# Side-chain substitutions in a minibinder against a Nocardia AMP-binding enzyme

The target is an AMP-binding enzyme from Nocardia, possibly a single domain of it, with the sequence: DFQVKFRGQRIELGEIEAALLALPMVSQAVALVTGSALGDQLVAYAVPTPGNEIDPEWLRATLAETLPAYMVPAIVVALDAFPL

The starting design is a helical minibinder of 82 residues: SERERRLRRARESLELAERLERRLEEGDPELEEEPVRRLAEAMGVAGDPEEEREVRETVRRALFRLVRRQIREAREEIRRLQ

The two are predicted to dock like this:
Amino acid sequence: DFQVKFRGQRIELGEIEAALLALPMVSQAVALVTGSALGDQLVAYAVPTPGNEIDPEWLRATLAETLPAYMVPAIVVALDAFPL
Amino acid sequence: SERERRLRRARESLELAERLERRLEEGDPELEEEPVRRLAEAMGVAGDPEEEREVRETVRRALFRLVRRQIREAREEIRRLQ
């Protein structure tokens, strides 16, 4: 899987993606680190399984229960589909 | 048969993912537009060309990771079913 440096920590993005994919309402997930004027941010996209909806706030809260705080994305974006 | 149907679906998935990989390599804004728009809005940088360009570059890398994962998974499924 892929490790990145984020605020002095090495983060395995695949671990975040696996945590999201373990949830029954998530069919696809990808995590990334992107820069902004205020510094780097940890972000994840999630796509729901058919017939389900995703609440980004609920996903973040759920990840916070299972991941260390520094691995919880600051932003979760729910997409109807990736370009597949 | 069920095996034949699954194999056909896995091969179709591989073909699709490989086409998407080529489109990403060539630069196809239609693949990137929605994810970039959504992230730029969530970050509060929508409408800022410099920030949106950085978001787009990062999204492109994420899309490559996703597509390549899909290729690997489809190839593995084909291997299992042959």

The site on the target centres on strands containing Gln28 to Gly35, Gln41, Val43, Tyr45, Ile75, Val77 and Ala78. It also takes in helical residues, including Leu13 and Glu17, and loops at both ends of the chain, which supply Asp1, Phe2, Leu79, Phe82, Pro83 and Leu84. The binder's second helix lies against the target's Tyr45 and its neighbours, the third runs from Thr34 past Glu17 towards Phe82, and the first meets Pro83 and Leu84.

Every structure and binding effect described here comes from computation rather than measurement. Each variant is built on the current lead, the best design so far, and compared with it. Substituted residues always belong to the binder.

## Leucine 31 to phenylalanine and leucine 39 to arginine

Both positions lie in helix 2, where Leu31 rests on the target's Pro83 and Leu39 on its Val43 and Tyr45. The modelled interaction becomes much weaker, and the starting design remains the lead. No reliable binding arrangement emerges. Arginine plausibly brings an uncompensated charge into a hydrophobic patch, although the bulkier Phe31 may share responsibility.

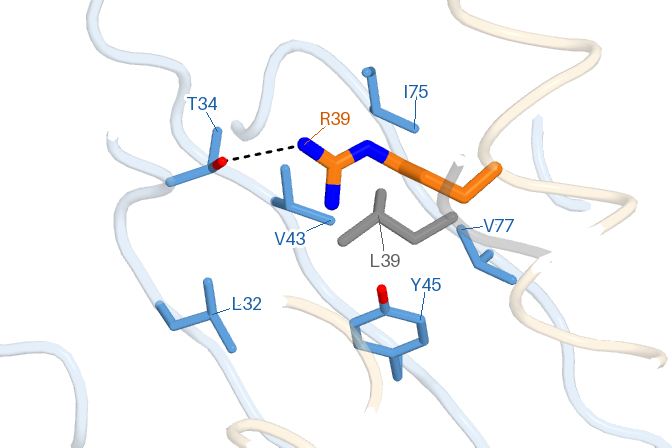
Leucine 39 to arginine near the target's Val43 and Tyr45, with the old side chain gray, the new one orange and target residues blue. These views use one predicted model apiece and draw its polar contacts as dashes; some don't hold up in repeat predictions, and the text doesn't count them.

## Valine 36 to leucine, leucine 39 to phenylalanine and glutamate 51 to threonine

Val36 only grazes the target's Tyr45, while Leu39 packs against Val43 and Tyr45. Glu51, in helix 3, hydrogen-bonds to the target's backbone at Ala37. Together the substitutions weaken the modelled interaction and are discarded. Leu36 stays peripheral, and Thr51 exchanges the hydrogen bond for packing on the target's Ser36. Phe39 additionally reaches Thr34, while the binder's Met43 moves from Thr34 to Gln41. Either crowding or the lost bond could be responsible.

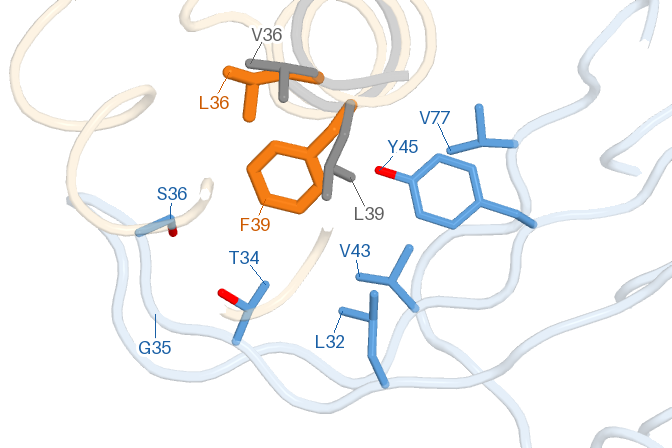
Leucine 39 to phenylalanine and valine 36 to leucine, with the target's Thr34, Val43 and Tyr45.

## Threonine 58 to tyrosine and leucine 66 to phenylalanine

In helix 3, Thr58 packs on the target's Leu32 and Thr34 and hydrogen-bonds to the latter, while Leu66 touches Phe82. The modelled interaction gets stronger, making this variant the current lead. Tyr58 gives up the hydrogen bond and lies against the target's Thr34 and Gly35. Phe66 spans Gln28, Val30 and Pro83. Its broad ring may fill the space between strand and loop better than leucine, though the two substitutions cannot be credited separately.

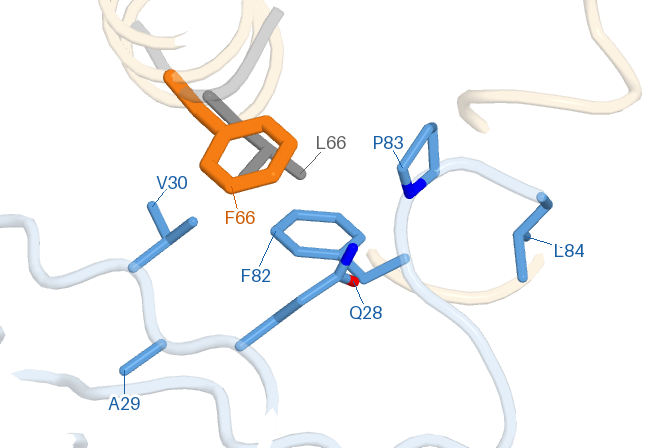
Leucine 66 to phenylalanine among the target's Gln28, Val30, Phe82 and Pro83.

## Leucine 20 to isoleucine and leucine 39 to phenylalanine

Leu20, in helix 1, contacts the target's Pro83, and Leu39 now covers Val43, Tyr45 and Ile75. A weaker modelled interaction leaves the lead unchanged. Ile20 keeps its contact, but Phe39 trades Ile75 for Thr34. The binder's Arg38 also loses the target's Val77, and its Glu34 approaches the similarly charged Asp80. Both variants containing Phe39 fare worse, suggesting that the ring disturbs neighbouring packing.

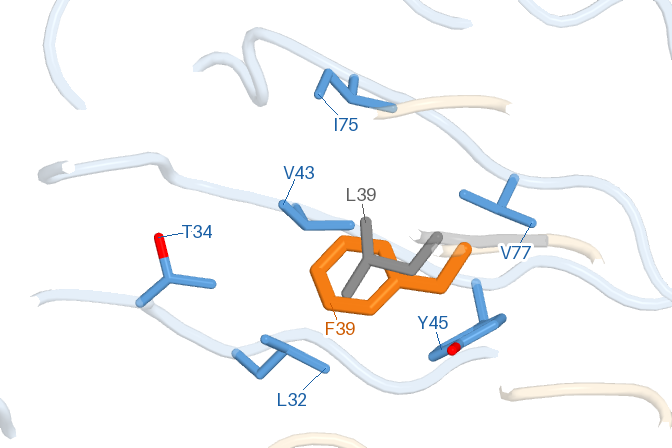
Leucine 39 to phenylalanine beside the target's Thr34, Val43, Tyr45 and Ile75.

## Methionine 43 to leucine and arginine 65 to tryptophan

Met43, in helix 2, packs on the target's Thr34. Arg65, in helix 3, lies against Phe2 and Leu13, forms a salt bridge with Glu17 and hydrogen-bonds to the backbone of Ala31. The modelled interaction weakens, so neither substitution is kept. Leu43 settles on the target's Gln41 and Ile75, while Trp65 retains only Phe2. The lost polar contacts are the likelier cause, since tryptophan cannot reproduce arginine's charged, hydrogen-bonding tip.

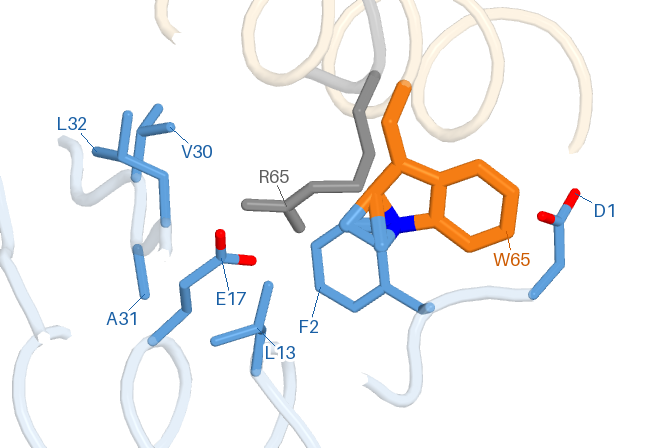
Arginine 65 to tryptophan, with the target's Phe2, Leu13, Glu17 and Ala31.

## Glutamate 34 to phenylalanine, arginine 38 to leucine and arginine 65 to tyrosine

The binder's Glu34 brushes the target's Leu79. Arg38, also in helix 2, packs on Val77 and Leu79 and hydrogen-bonds to the backbone of Ala78, while Arg65 engages Glu17 and Ala31. This variant has a far weaker modelled interaction and is set aside. Its placement on the target is uncertain, but removing both arginines probably deprives two helices of their polar anchors.

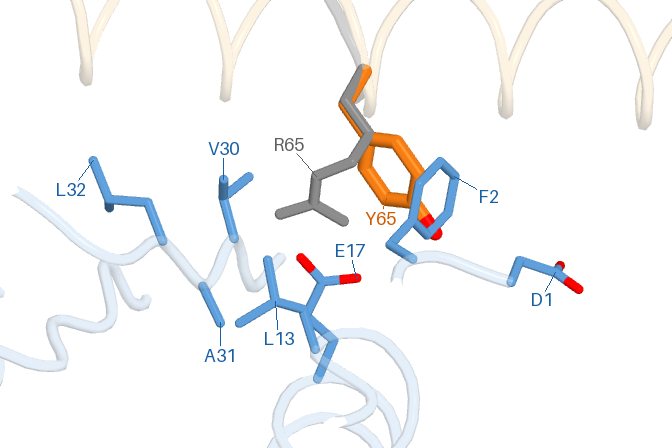
Arginine 65 to tyrosine, superimposed on the lead's pose, near the target's Glu17 and Ala31.

## Arginine 23 to asparagine, glutamate 34 to aspartate and alanine 42 to glutamate

These residues are marginal: Arg23 in helix 1 skims the target's Leu84, Glu34 its Leu79, and Ala42 in helix 2 its Ile75 and Val77. The modelled interaction is essentially unchanged, and the lead stands. Asn23 makes no consistent contact, Asp34 remains marginal, and Glu42 packs on Ile75. Some packing by the binder's Arg38, Met43 and Arg65 disappears, perhaps offsetting that gain.

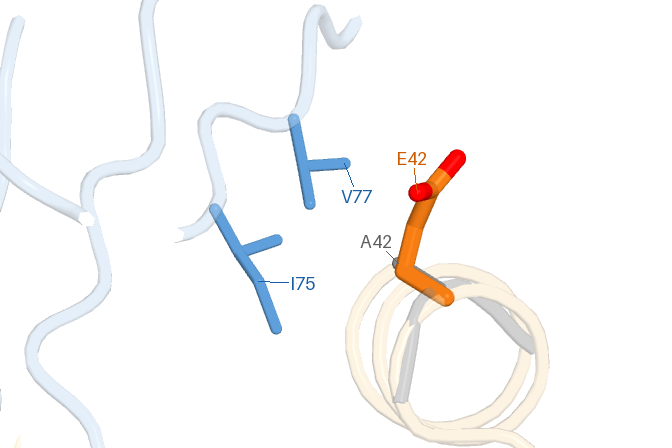
Alanine 42 to glutamate beside the target's Ile75 and Val77.

## Arginine 38 to methionine and leucine 39 to valine

Arg38 binds the target's Ala78 backbone and packs on Val77 and Leu79, while Leu39 covers Val43, Tyr45 and Ile75. The pair greatly weakens the modelled interaction and is dropped. No dependable complex is predicted. Methionine cannot donate the hydrogen bond, and valine is shorter than leucine and less favourable in a helix, so both may loosen helix 2.

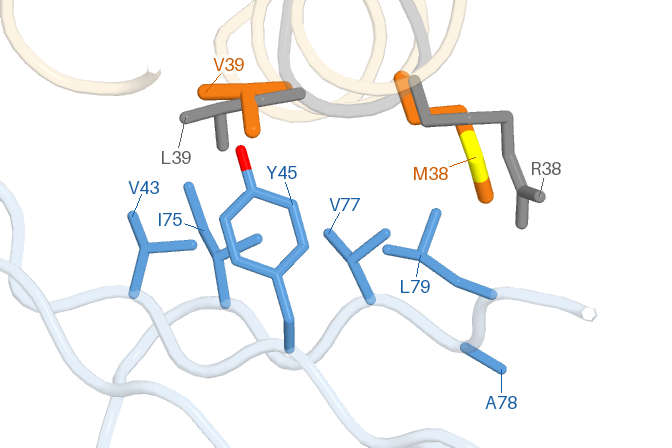
Arginine 38 to methionine and leucine 39 to valine, with the target's Val43, Tyr45, Val77 and Ala78.

## Arginine 38 to lysine and alanine 62 to serine

Arg38 contacts the target from Val77 to Leu79, and Ala62, in helix 3, sits against its Leu32. The modelled interaction is again much weaker, and the lead is retained. Yet Lys38 preserves the Ala78 hydrogen bond and Val77 packing, losing only Leu79, and Ser62 still touches Leu32. The binder's Glu34 nears the target's Asp80, while Tyr58 gains a backbone hydrogen bond to Gly35. Charge repulsion or a hydroxyl against leucine may be costly, but the contacts hardly explain so large a loss.

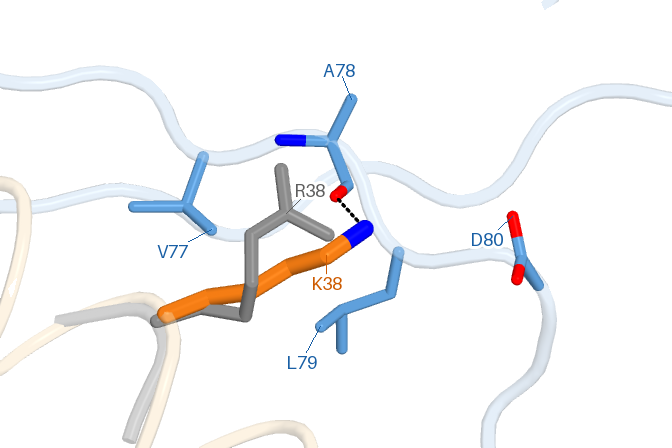
Arginine 38 to lysine alongside the target's Val77, Ala78, Leu79 and Asp80.

## Glutamate 51 to asparagine, arginine 65 to tyrosine and arginine 72 to glutamine

Along helix 3, Glu51 now lightly touches the target's Ser36 and Ala37, Arg65 pairs with Glu17, and Arg72 forms a salt bridge with Asp1. The modelled interaction weakens sharply, and none of the substitutions survives. The binder finds no convincing position, plausibly because it loses the positive charges that complement this acidic part of the target.

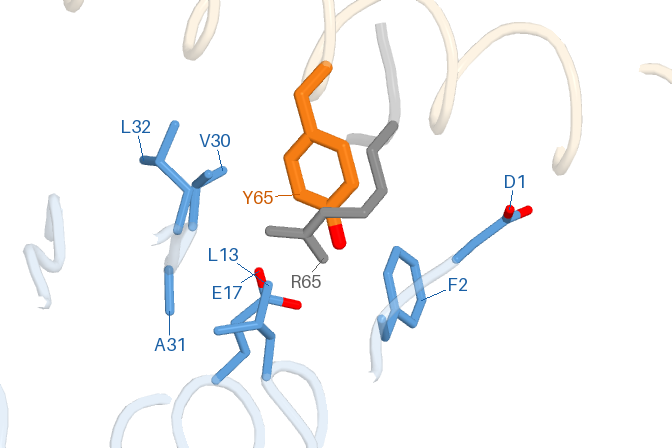
Arginine 65 to tyrosine near the target's Asp1, Phe2, Glu17 and Ala31.

## Alanine 42 to leucine and arginine 69 to tryptophan

Ala42 lies at the edge of the target's Ile75 and Val77. Arg69, in helix 3, forms a salt bridge with Glu17 and hydrogen-bonds to the backbone of Ala29. With a weaker modelled interaction, this variant does not replace the lead. Leu42 packs on Ile75, but Trp69 merely grazes Phe2, and the binder's Arg38 loses Leu79. Extra hydrophobic contact apparently cannot repay the lost polar bonds.

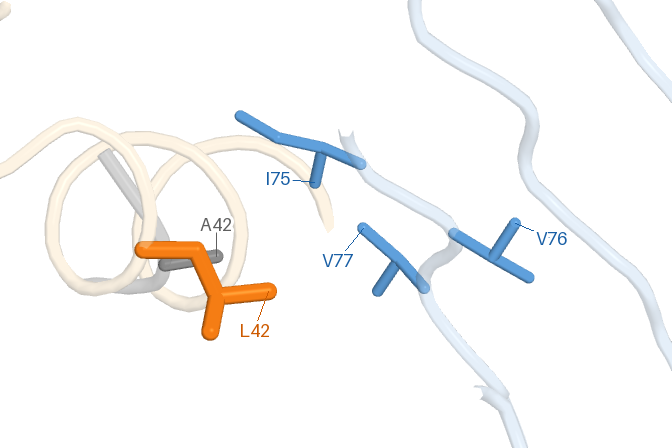
Alanine 42 to leucine next to the target's Ile75 and Val77.

## Leucine 63 to glutamate and phenylalanine 66 to isoleucine

Leu63, in helix 3, packs on the target's Phe82, and Phe66 on its Gln28, Val30 and Pro83. The modelled interaction becomes far weaker, so both original residues stay. No trustworthy pose is obtained. A carboxylate beside Phe82 and a smaller, branched side chain at position 66 could each undermine this largely nonpolar contact.

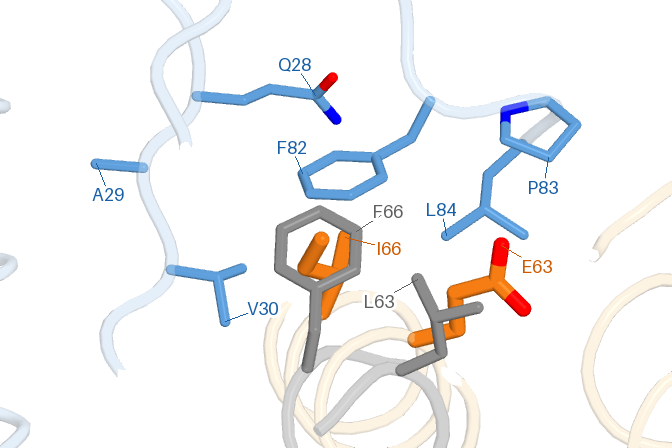
Phenylalanine 66 to isoleucine and leucine 63 to glutamate, with the target's Val30, Phe82 and Pro83.

## Tyrosine 58 to aspartate and valine 67 to alanine

Tyr58 lies on the target's Thr34 and Gly35, whereas Val67, also in helix 3, has no consistent target contact. The substitutions strengthen the modelled interaction and define a new lead. Asp58 packs on Thr34 and restores the hydrogen bond that threonine made. The binder's Glu51 regains its bond to the Ala37 backbone and packs on Ser36, and Met43 reaches Ile75. A short polar residue may let this region seat more closely, though Ala67, still away from the target, could help by favouring the helix.

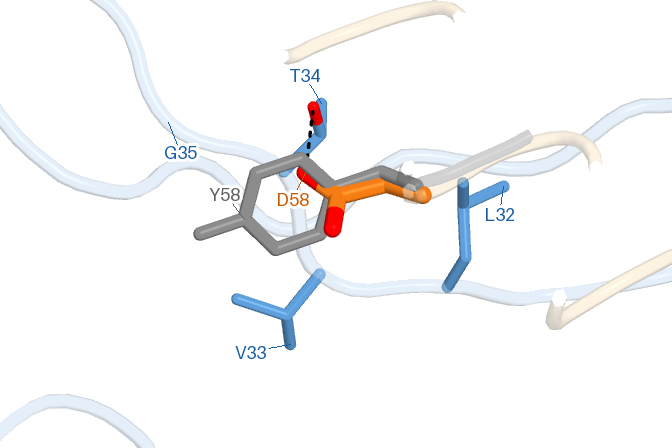
Tyrosine 58 to aspartate beside the target's Thr34 and Gly35.

## Proline 35 to leucine, methionine 43 to leucine and glutamine 70 to isoleucine

Pro35, in helix 2, packs on the target's Tyr45 and Leu79 and hydrogen-bonds through its backbone to Tyr45. Met43 touches Thr34 and Ile75, and Gln70, in helix 3, brushes Gln28. The modelled interaction grows stronger, and all three substitutions enter the lead. Leu35 keeps proline's contacts and extends to the target's Phe82, a plausible source of the gain. Leu43 packs on Gln41 and Ile75, Ile70 stays marginal, and Arg38 loses Leu79. The presence of Leu43 here supports Trp65 as the liability in their earlier pairing.

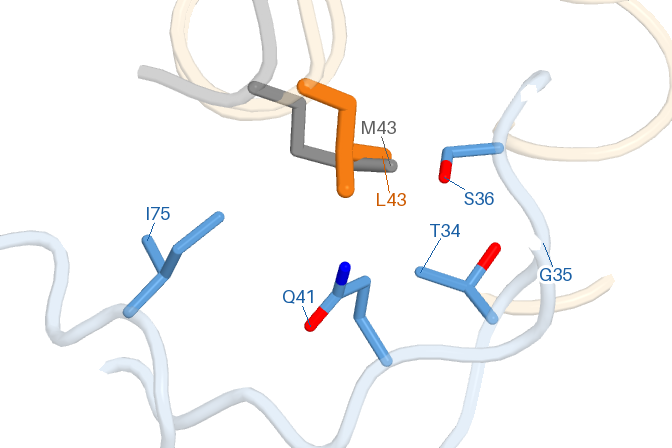
Methionine 43 to leucine, with the target's Thr34, Gln41 and Ile75.

## Leucine 31, leucine 35 and valine 59 to phenylalanine

Leu31 contacts the target's Pro83, Leu35 its Tyr45, Leu79 and Phe82, and Val59, in helix 3, its Tyr45. The result is a much weaker modelled interaction, and the lead is kept. Phe31 and Phe59 preserve their partners, but Phe35 retains only Leu79, losing even the backbone hydrogen bond. The binder's Arg38 also leaves Val77. The added rings probably overfill the space around the target's Tyr45.

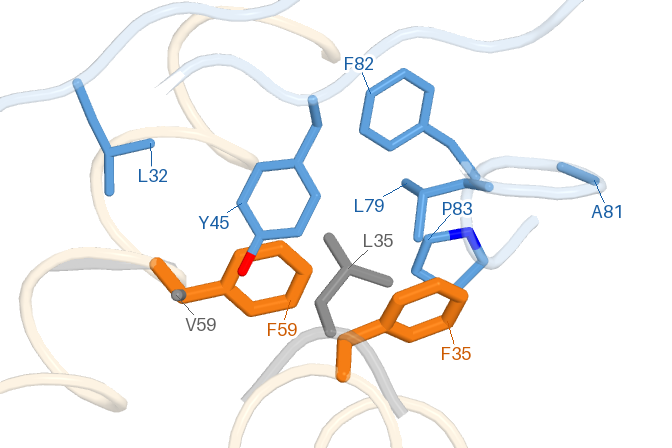
Leucine 35 and valine 59 to phenylalanine around the target's Tyr45, Leu79 and Phe82.

## Arginine 5 to glutamate and alanine 42 to glutamate

Arg5, in helix 1, makes no lasting target contact, and Ala42 now packs on the target's Ile75. The modelled interaction stays about the same, and neither substitution is adopted. Glu5 remains outside the interface, and Glu42 keeps the Ile75 contact, suggesting that this edge position has room for a longer, charged side chain.

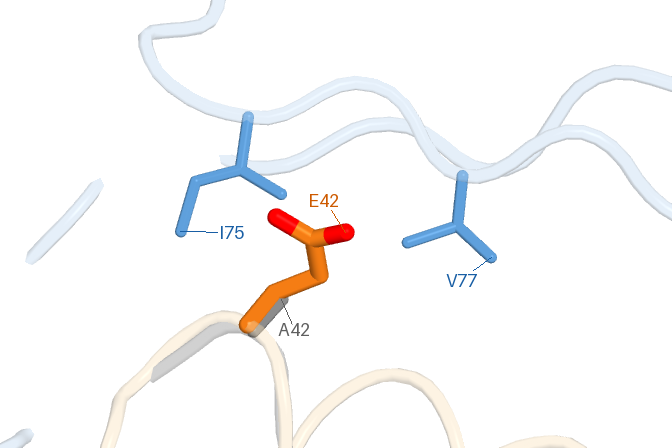
Alanine 42 to glutamate, shown with the target's Ile75 and Val77.

## The resulting design

The best design overall carries Leu35, Leu43, Asp58, Phe66, Ala67 and Ile70. Its interface is predicted with confidence, and its modelled interaction is far stronger than that of the starting design.

Its sequence is: SERERRLRRARESLELAERLERRLEEGDPELEEELVRRLAEALGVAGDPEEEREVREDVRRALFRFARRIIREAREEIRRLQ

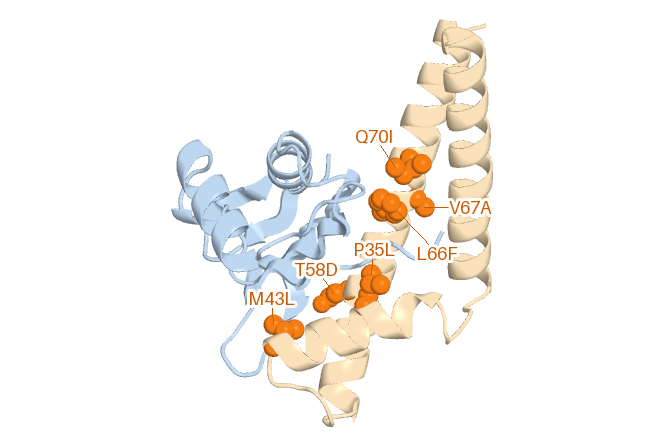
The whole final complex, with the target pale blue, the binder pale orange and side chains that differ from the start as orange spheres.

## What the target favours in a binder

Because substitutions are always combined, individual preferences remain inferences. The predictions favour moderately sized aliphatic residues around the target's Tyr45: leucine at binder positions 35 and 39, and valine at 59. Near the target's Phe82 and Pro83, they favour leucines at 20, 31 and 63 and phenylalanine at 66, whose ring also reaches Gln28 and Val30. Leu43 fits against the target's Ile75, and Ala62 against its Leu32.

The favoured polar anchors are Arg38 to the target's Ala78 backbone, Arg65 to its Ala31 backbone, Arg69 to Glu17 and the Ala29 backbone, and Arg72 to Asp1. At position 58, a short hydrogen-bonding residue such as aspartate suits the target's Thr34. Binder positions 5, 23 and 42 appear tolerant.

The predictions argue against replacing the anchoring arginines, especially with aromatic residues, against charge at binder positions 39 and 63, and against crowding the target's Tyr45 with phenylalanines.